Scientist: The target is a bacterial T9SS C-terminal target domain-containing protein, and the binder is a nanobody, both numbered sequentially.

Target: MLSVKPISENIPNEFQLYQNYPNPFNPSTEIKFSIPNDVHVNIRIYNLTGEEVLTLLDEDKTTGYYSIIFEGSNFASGVYFYKLEAGSFSDVKKMVLIK

Starting nanobody: QVQLQESGGGLVMTGGSLRLSCAVSGRTSSIQAMAWFRQAPGKEREFVSGMILYDGSTYSADSVKDRFTISRDKTKNTVYLQMNSLKPEDTAVYYCAASLLGLWGGEYRPSQYDYWGQGTQVTVSS

Folding the sequences together gives this model.
């Protein structure tokens, strides 16, 4: 069964990192973010001890509302952090993997 | 890297139907969204229909939403565009596009898509 979504013509006017959904998640979650201008975007995943366990995204992106799926199948249950870096903008959020 | 190959184009009469296919190869697990665009002679590439692969949600341009349906076969890494009730104004080269990211705004813009196929011609005759 197909879900239908409306097309949004909105262009973001600010950088934003959103709380992942679902959270807690098993084993996948969606991380949304917005880019108000063309910029190099980096998203890294860290474990509770602050070690980077994955570079999820490291690409040039144009203006837009984006999301990316974090697949947790190969990671232990626990607390993780995801950090967005885009130009001078930086933000970090917490997510909980429960398998 | 990702490669996209369209097929299924051709000549069809007004009112007819056609199904386009886009075969995806390479790093297929990294793709989060796919879409069809089209370009008529002398016009800019315009959005037709797309899908967020994670949840299967679809989105379509108003001009085609009642006539065209995007779908996929996960087992074949193939995305389809079923085109019904075709009109001469649907004549164009149709392109398959893929994004490494999900899209929840601006989905109609070609700049949101990272990979493109070579295109397949659809011609709708009177």
């Amino acid at each position: 069964m197909l879900s239908v979504k409306p097309i949004s013509e909105n262009i973001p006017n600010e950088f934003q990192l959103y709380q992942n959904y679902p959270n807690p998640f098993n084993p996948s979650t969606e991380i949304k973010f917005s880019i108000p201008n063309d910029v190099h975007v980096n998203i890294r995943i860290y474990n509770l001890t602050g070690e980077e366990v994955l570079t999820l995204l490291d690409e040039d992106k144009t203006t837009g509302y984006y999301s990316i799926i974090f697949e947790g199948s190969n990671f232990a249950s626990g607390v993780y952090f995801y950090k967005l870096e885009a130009g001078s903008f930086s933000d970090v959020k917490k997510m909980v993997l429960i398998k | 890297q990702v490669q996209l190959q369209e097929s299924g184009g051709g000549l069809v009469m007004t009112g007819g139907s056609l199904r386009l296919s886009c075969a995806v190869s390479g790093r297929t697990s990294s793709i989060q969204a796919m879409a069809w665009f089209r370009q008529a002679p002398g016009k800019e590439r315009e959005f037709v229909s797309g899908m967020i692969l994670y949840d299967g949600s679809t989105y379509s341009a108003d001009s085609v939403k009642d006539r065209f349906t995007i779908s996929r076969d996960k087992t074949k890494n193939t995305v389809y565009l079923q085109m019904n009730s075709l009109k001469p104004e649907d004549t164009a080269v149709y392109y398959c596009a893929a994004s490494l990211l999900g899209l929840w705004g601006g989905e109609y813009r070609p700049s949101q898509y990272d990979y493109w196929g070579q295109g397949t011609q659809v011609t709708v005759s009177s």

Colleague: Nothing here comes from an assay; every structure and every effect on binding is a model's prediction.

Scientist: In the first trial, which direction does binding move with S57P and D114E?

Colleague: Sharply downward, by prediction, so both are dropped. The binder's S57, in CDR2, rests against target S3, and D114, in CDR3, forms a salt bridge with target K61. The variant has no reliable placement. Proline may strain the loop, but the two effects can't be separated.

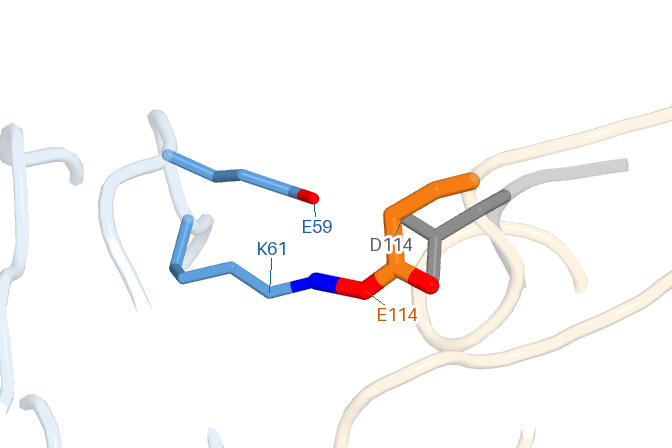
D114E near target E59 and K61, with the old side chain gray, the new one orange and target residues blue. Dashes in these pictures mark polar contacts in a single prediction; the text goes by what most predictions agree on, which may be fewer bonds.

Scientist: I'm thinking about I52N with L103I. Worth it?

Colleague: Probably, yes. A gain in binding is predicted, making this the running best. Binder position 52 loses a faint touch on target K5. Position 103 still leans on target Y66 but gives up its backbone hydrogen bond to K5. Those losses don't explain the gain.

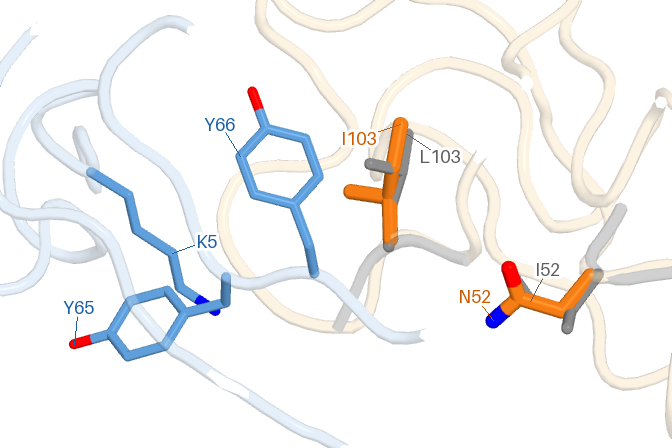
L103I and I52N with target K5, Y65 and Y66.

Scientist: Should Y54S, W104F and Y108F go into the affinity-maturation round?

Colleague: No; they are predicted to undermine binding. The binder's Y54 lies against target E30 and I69, whereas serine offers only a hydrogen bond to E30. W104 nestles among target Y18, K32 and Y65 through S67; phenylalanine loses Y18 and a hydrogen bond to Y66's backbone. Neither residue at 108 holds a contact. The larger rings may matter for the surface they cover.

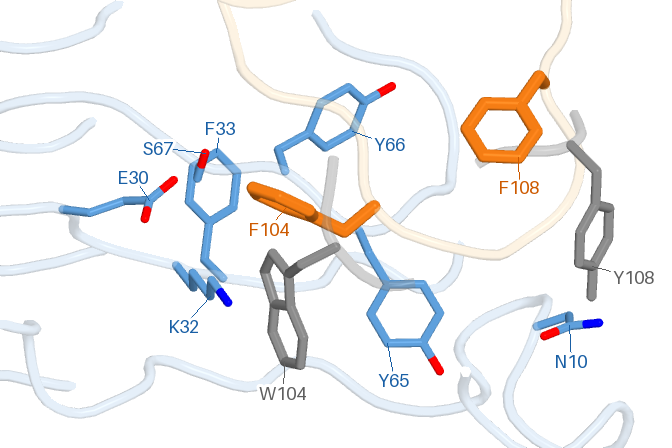
W104F and Y108F with target K32 and Y65 through S67.

Scientist: Which way does binding go with Q32L, G102N and W104D?

Colleague: Steeply downward in the model, with no trustworthy complex. In the running best, CDR1's Q32 grazes target I69, while G102 and W104 pair backbones with target S67 and Y65. Aspartate is plausibly a poor substitute for a broad ring among tyrosines, though all three could contribute.

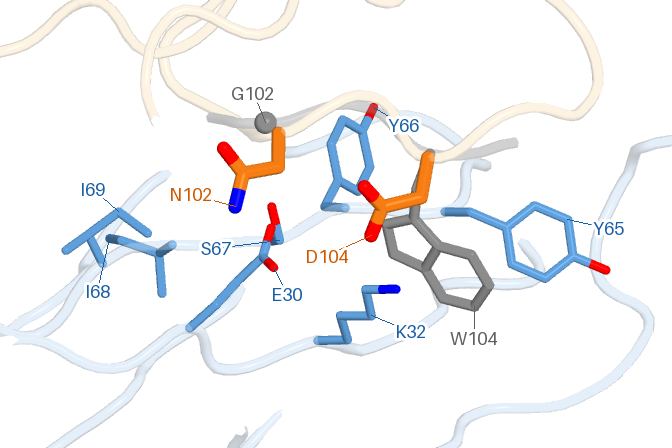
W104D and G102N laid onto the earlier pose, near target Y65 through I69.

Scientist: Are S29R, E107K and D114E worth having?

Colleague: Probably, yes. Binding is predicted to improve, and this becomes the running best. Binder position 29 has no lasting contact either way. E107 has none, but K107 lies against target N10 and pairs backbones with it. E114 keeps the bridge to target K61, despite sitting near the like-charged E59. The N10 pairing may help, though it isn't tested alone.

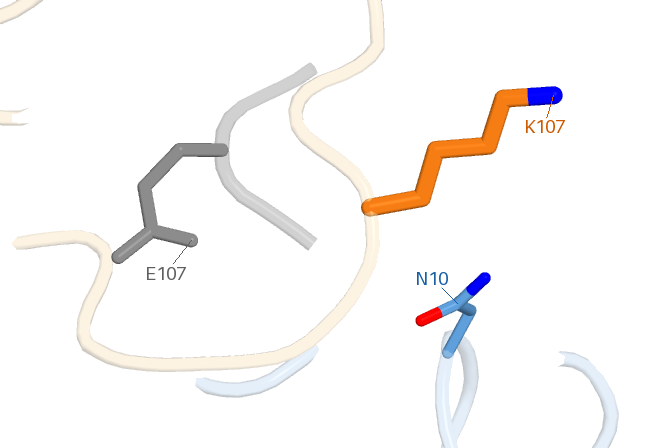
E107K beside target N10, with the old binder laid onto the new pose.

Scientist: Do Y54N, L100I and W104K belong in the maturation round?

Colleague: No; they are expected to weaken binding severely, and the docking becomes uncertain. The binder's L100 only brushes target E59, but the other mutations remove both well-seated aromatic rings. Lysine at 104 might also be repelled by target K32.

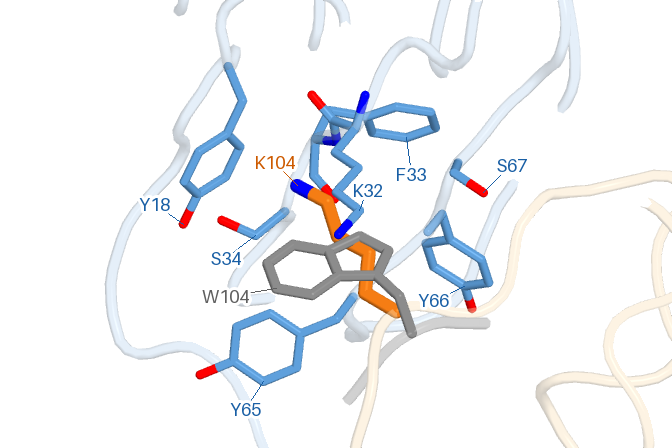
W104K laid onto the earlier pose, among target Y18, K32, Y65 and Y66.

Scientist: Where does binding head with N52D, Y54S and G102F?

Colleague: Far downward, with no dependable pose predicted. The binder's N52 skims target E30, so aspartate could bring like charges together. Y54's ring over target I69 is gone, and phenylalanine adds bulk where G102 pairs with target S67. Any could be responsible.

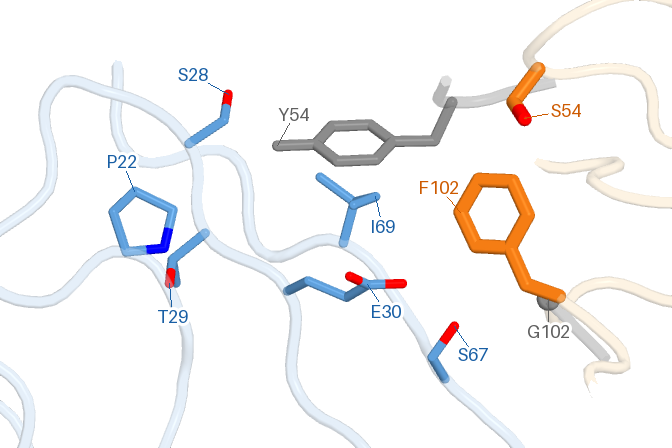
G102F and Y54S with target E30, S67 and I69.

Scientist: What about L101R, R109L and S111T? Worth it?

Colleague: Probably not; binding is predicted to fall steeply, and the model can't settle on an arrangement. The binder's L101 fits among target L57, K61, Y66 and I68, a largely greasy patch whose one charge is positive, so arginine seems ill suited. Leucine also can't reproduce R109's side-chain hydrogen bond to target T63's backbone. S111 has just a glancing contact with target T62.

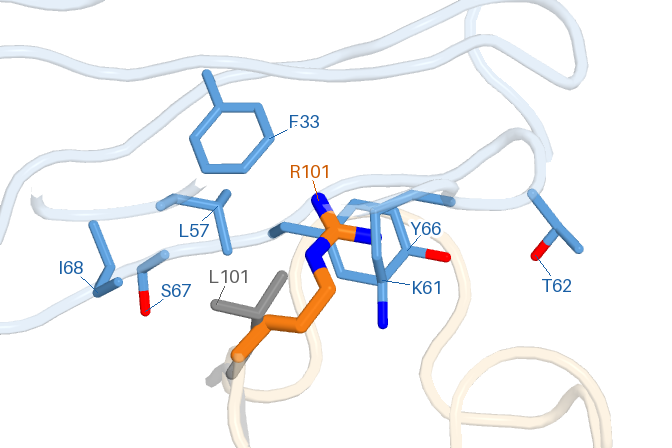
L101R laid onto the earlier pose, among target L57, K61, Y66 and I68.

Scientist: Should G105N and G106M go forward?

Colleague: No; the prediction is weaker binding. Both binder glycines lightly touch target Y65, and G106 also N10. N105 sits more firmly against Y65, while M106 only grazes target I7 and S8, and the binder's K107 loses its pairing with N10. Glycine's flexibility may help the loop reach that partner.

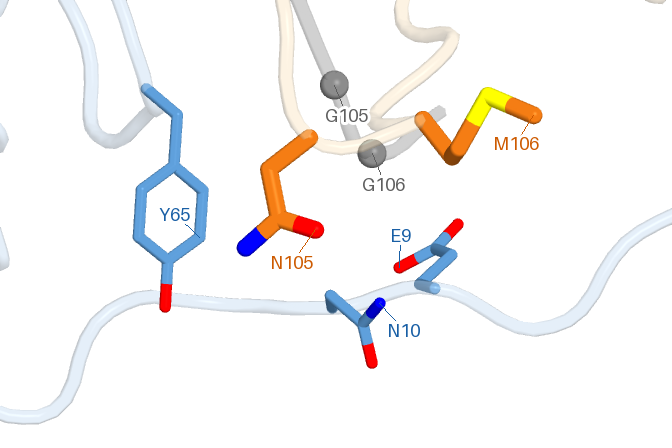
G106M and G105N with target E9, N10 and Y65.

Scientist: Which direction does binding move with I103V, G106K and E114W?

Colleague: A long way down, according to the model. V103 leaves target Y66 and just brushes Y65, and K106 hardly reaches target N10. W114 rests on target K61 but cannot form the salt bridge. The binder's W104, K107 and R109 lose contacts too, suggesting that CDR3 loosens broadly.

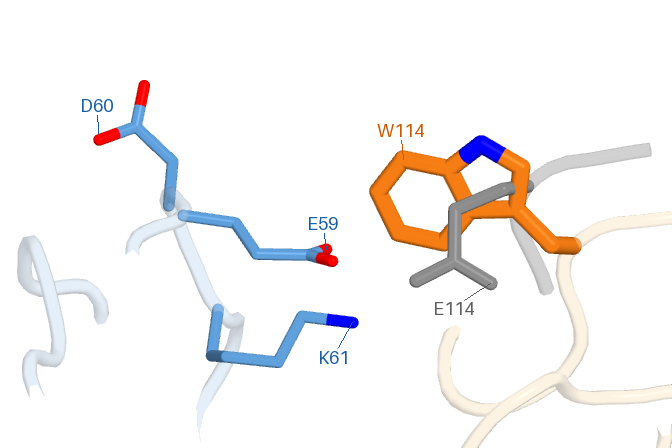
E114W near target E59, D60 and K61.

Scientist: I'm considering N52I, Q112K and E114D. Worth it?

Colleague: Probably not; a large loss is predicted, without a credible pose. Two mutations restore starting residues, giving up a slight touch on target E30 and shortening the acid that bridges to target K61. The third puts a charge where the binder's Q112 lies against target Y66. That makes lysine a suspect, but the reversions may matter too.

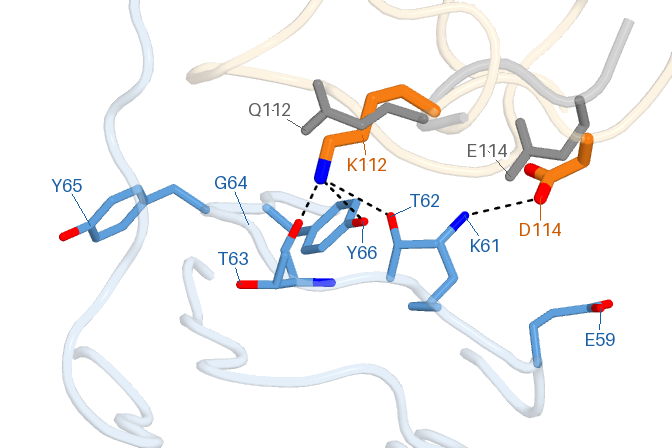
Q112K and E114D with target E59, K61 and Y66.

Scientist: Should N52M, L100P and I103L enter the maturation round?

Colleague: No; binding is expected to suffer. Binder positions 52 and 100 lose their faint contacts with target E30 and E59, while L103 stays against target Y66. Elsewhere, the binder loses W104's contact with target S67, the N10 pairing and the K61 bridge. Proline might be reshaping CDR3.

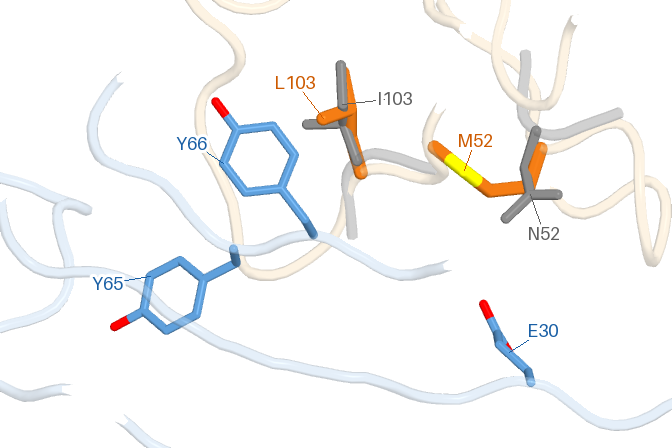
I103L and N52M with target E30, Y65 and Y66.

Scientist: How does binding respond to Y54R, G102L and R109H?

Colleague: It drops heavily in the prediction, and the placement is unreliable. Arginine could in principle pair with target E30, but it replaces the ring covering target I69. Leucine adds bulk at the backbone pairing with target S67, and histidine may be too short to reach target T63. No single cause stands out.

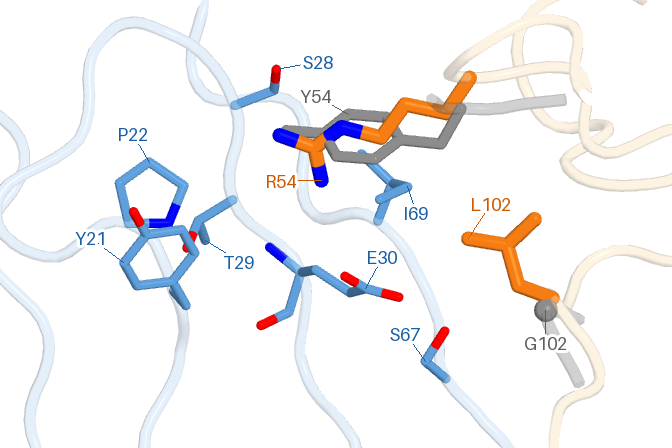
Y54R and G102L with target E30, S67 and I69.

Scientist: Would G102I, I103V and G105S be worth it?

Colleague: Probably not; binding is predicted to fall. Yet I102 keeps the pairing with target S67 and reaches target I69, so a side chain can fit there. V103 holds onto target Y66, and S105 settles against target Y65. The binder gains contacts with target F33, E59 and K61, but loses the N10 pairing, Y54's contact with E30 and R109's snug fit against T63. Those losses may outweigh the gains.

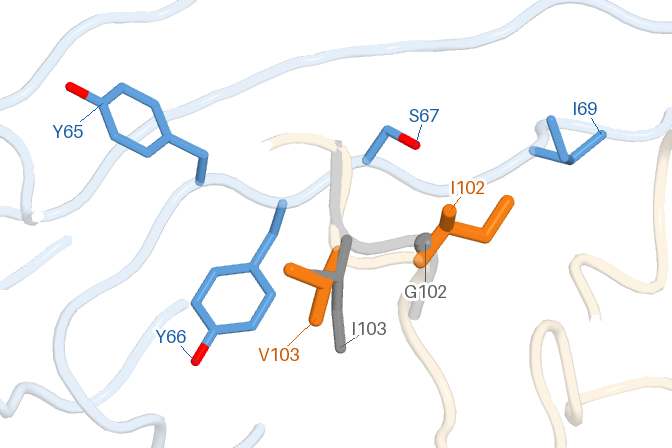
G102I and I103V with target Y65, Y66, S67 and I69.

Scientist: Should L101F, I103N and G105I go into the round?

Colleague: No; they are predicted to undermine binding badly, leaving no convincing complex. Phenylalanine may crowd the patch around target L57 and I68, asparagine removes a greasy partner for target Y66, and isoleucine may stiffen the loop beside target Y65.

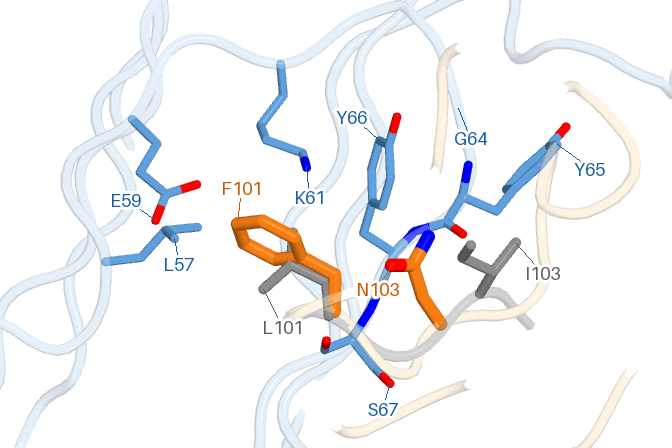
L101F and I103N laid onto the earlier pose, near target L57, K61 and Y66.

Scientist: Which direction does binding move with Q32W, L100K and S111N?

Colleague: Upward, by prediction, giving a new running best. K100 turns a faint touch on target E59 into a salt bridge, and N111 sits more closely against target T62. In the previous running best, Q32 contacts target I68 and I69 and hydrogen-bonds to I69's backbone; W32 keeps only the contact with I69. The binder's W104 also loses target S67. The new charge pair is a plausible contributor, though it isn't isolated.

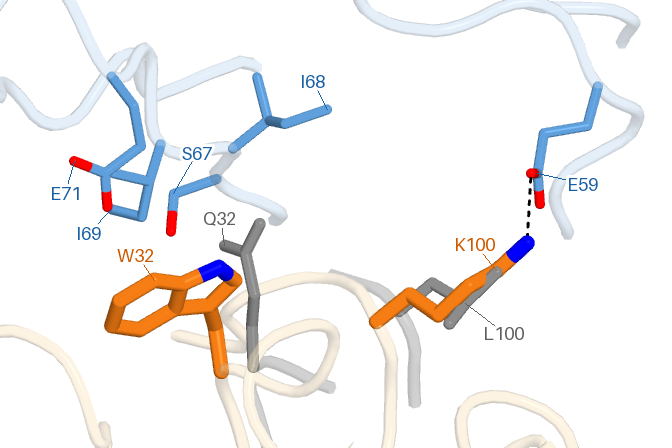
Q32W and L100K with target E59, I68 and I69.

Scientist: Which design is best overall?

Colleague: That one, carrying S29R, Q32W, I52N, L100K, L103I, E107K, S111N and D114E. It is predicted to bind far better than the start, with a confidently modelled interface.

Final nanobody: QVQLQESGGGLVMTGGSLRLSCAVSGRTRSIWAMAWFRQAPGKEREFVSGMNLYDGSTYSADSVKDRFTISRDKTKNTVYLQMNSLKPEDTAVYYCAASKLGIWGGKYRPNQYEYWGQGTQVTVSS

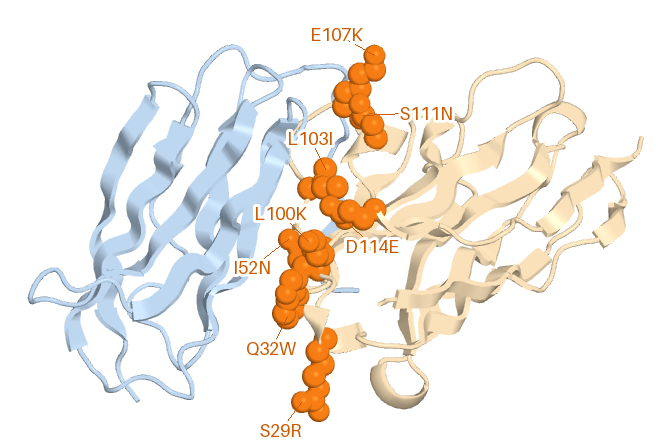
The final complex, with the target pale blue, the binder pale orange and side chains that differ from the start as orange spheres.

Scientist: So what does this target want from a binder?

Colleague: The predictions favor a CDR3 that pairs backbones with the target's strand at Y65 and S67, through binder W104 and G102. Around that, they favor leucine at 101 against target L57 and I68, isoleucine at 103 and glutamine at 112 against Y66, and tryptophan at 104 reaching Y18 and K32. Binder Y54 and W32 cover target I69, while N52 hydrogen-bonds to E30.

Charges are best matched, with binder K100 opposite target E59 and an acid at 114 opposite K61. Binder K107 pairs backbones with target N10, and R109 and N111 hold T63 and T62.

The predictions disfavor losing the rings at binder 54 and 104, putting charge at 101 or 112, introducing proline at 57 or 100, and replacing glycines 102, 105 and 106. Every trial combines mutations, so each single-position preference remains an inference.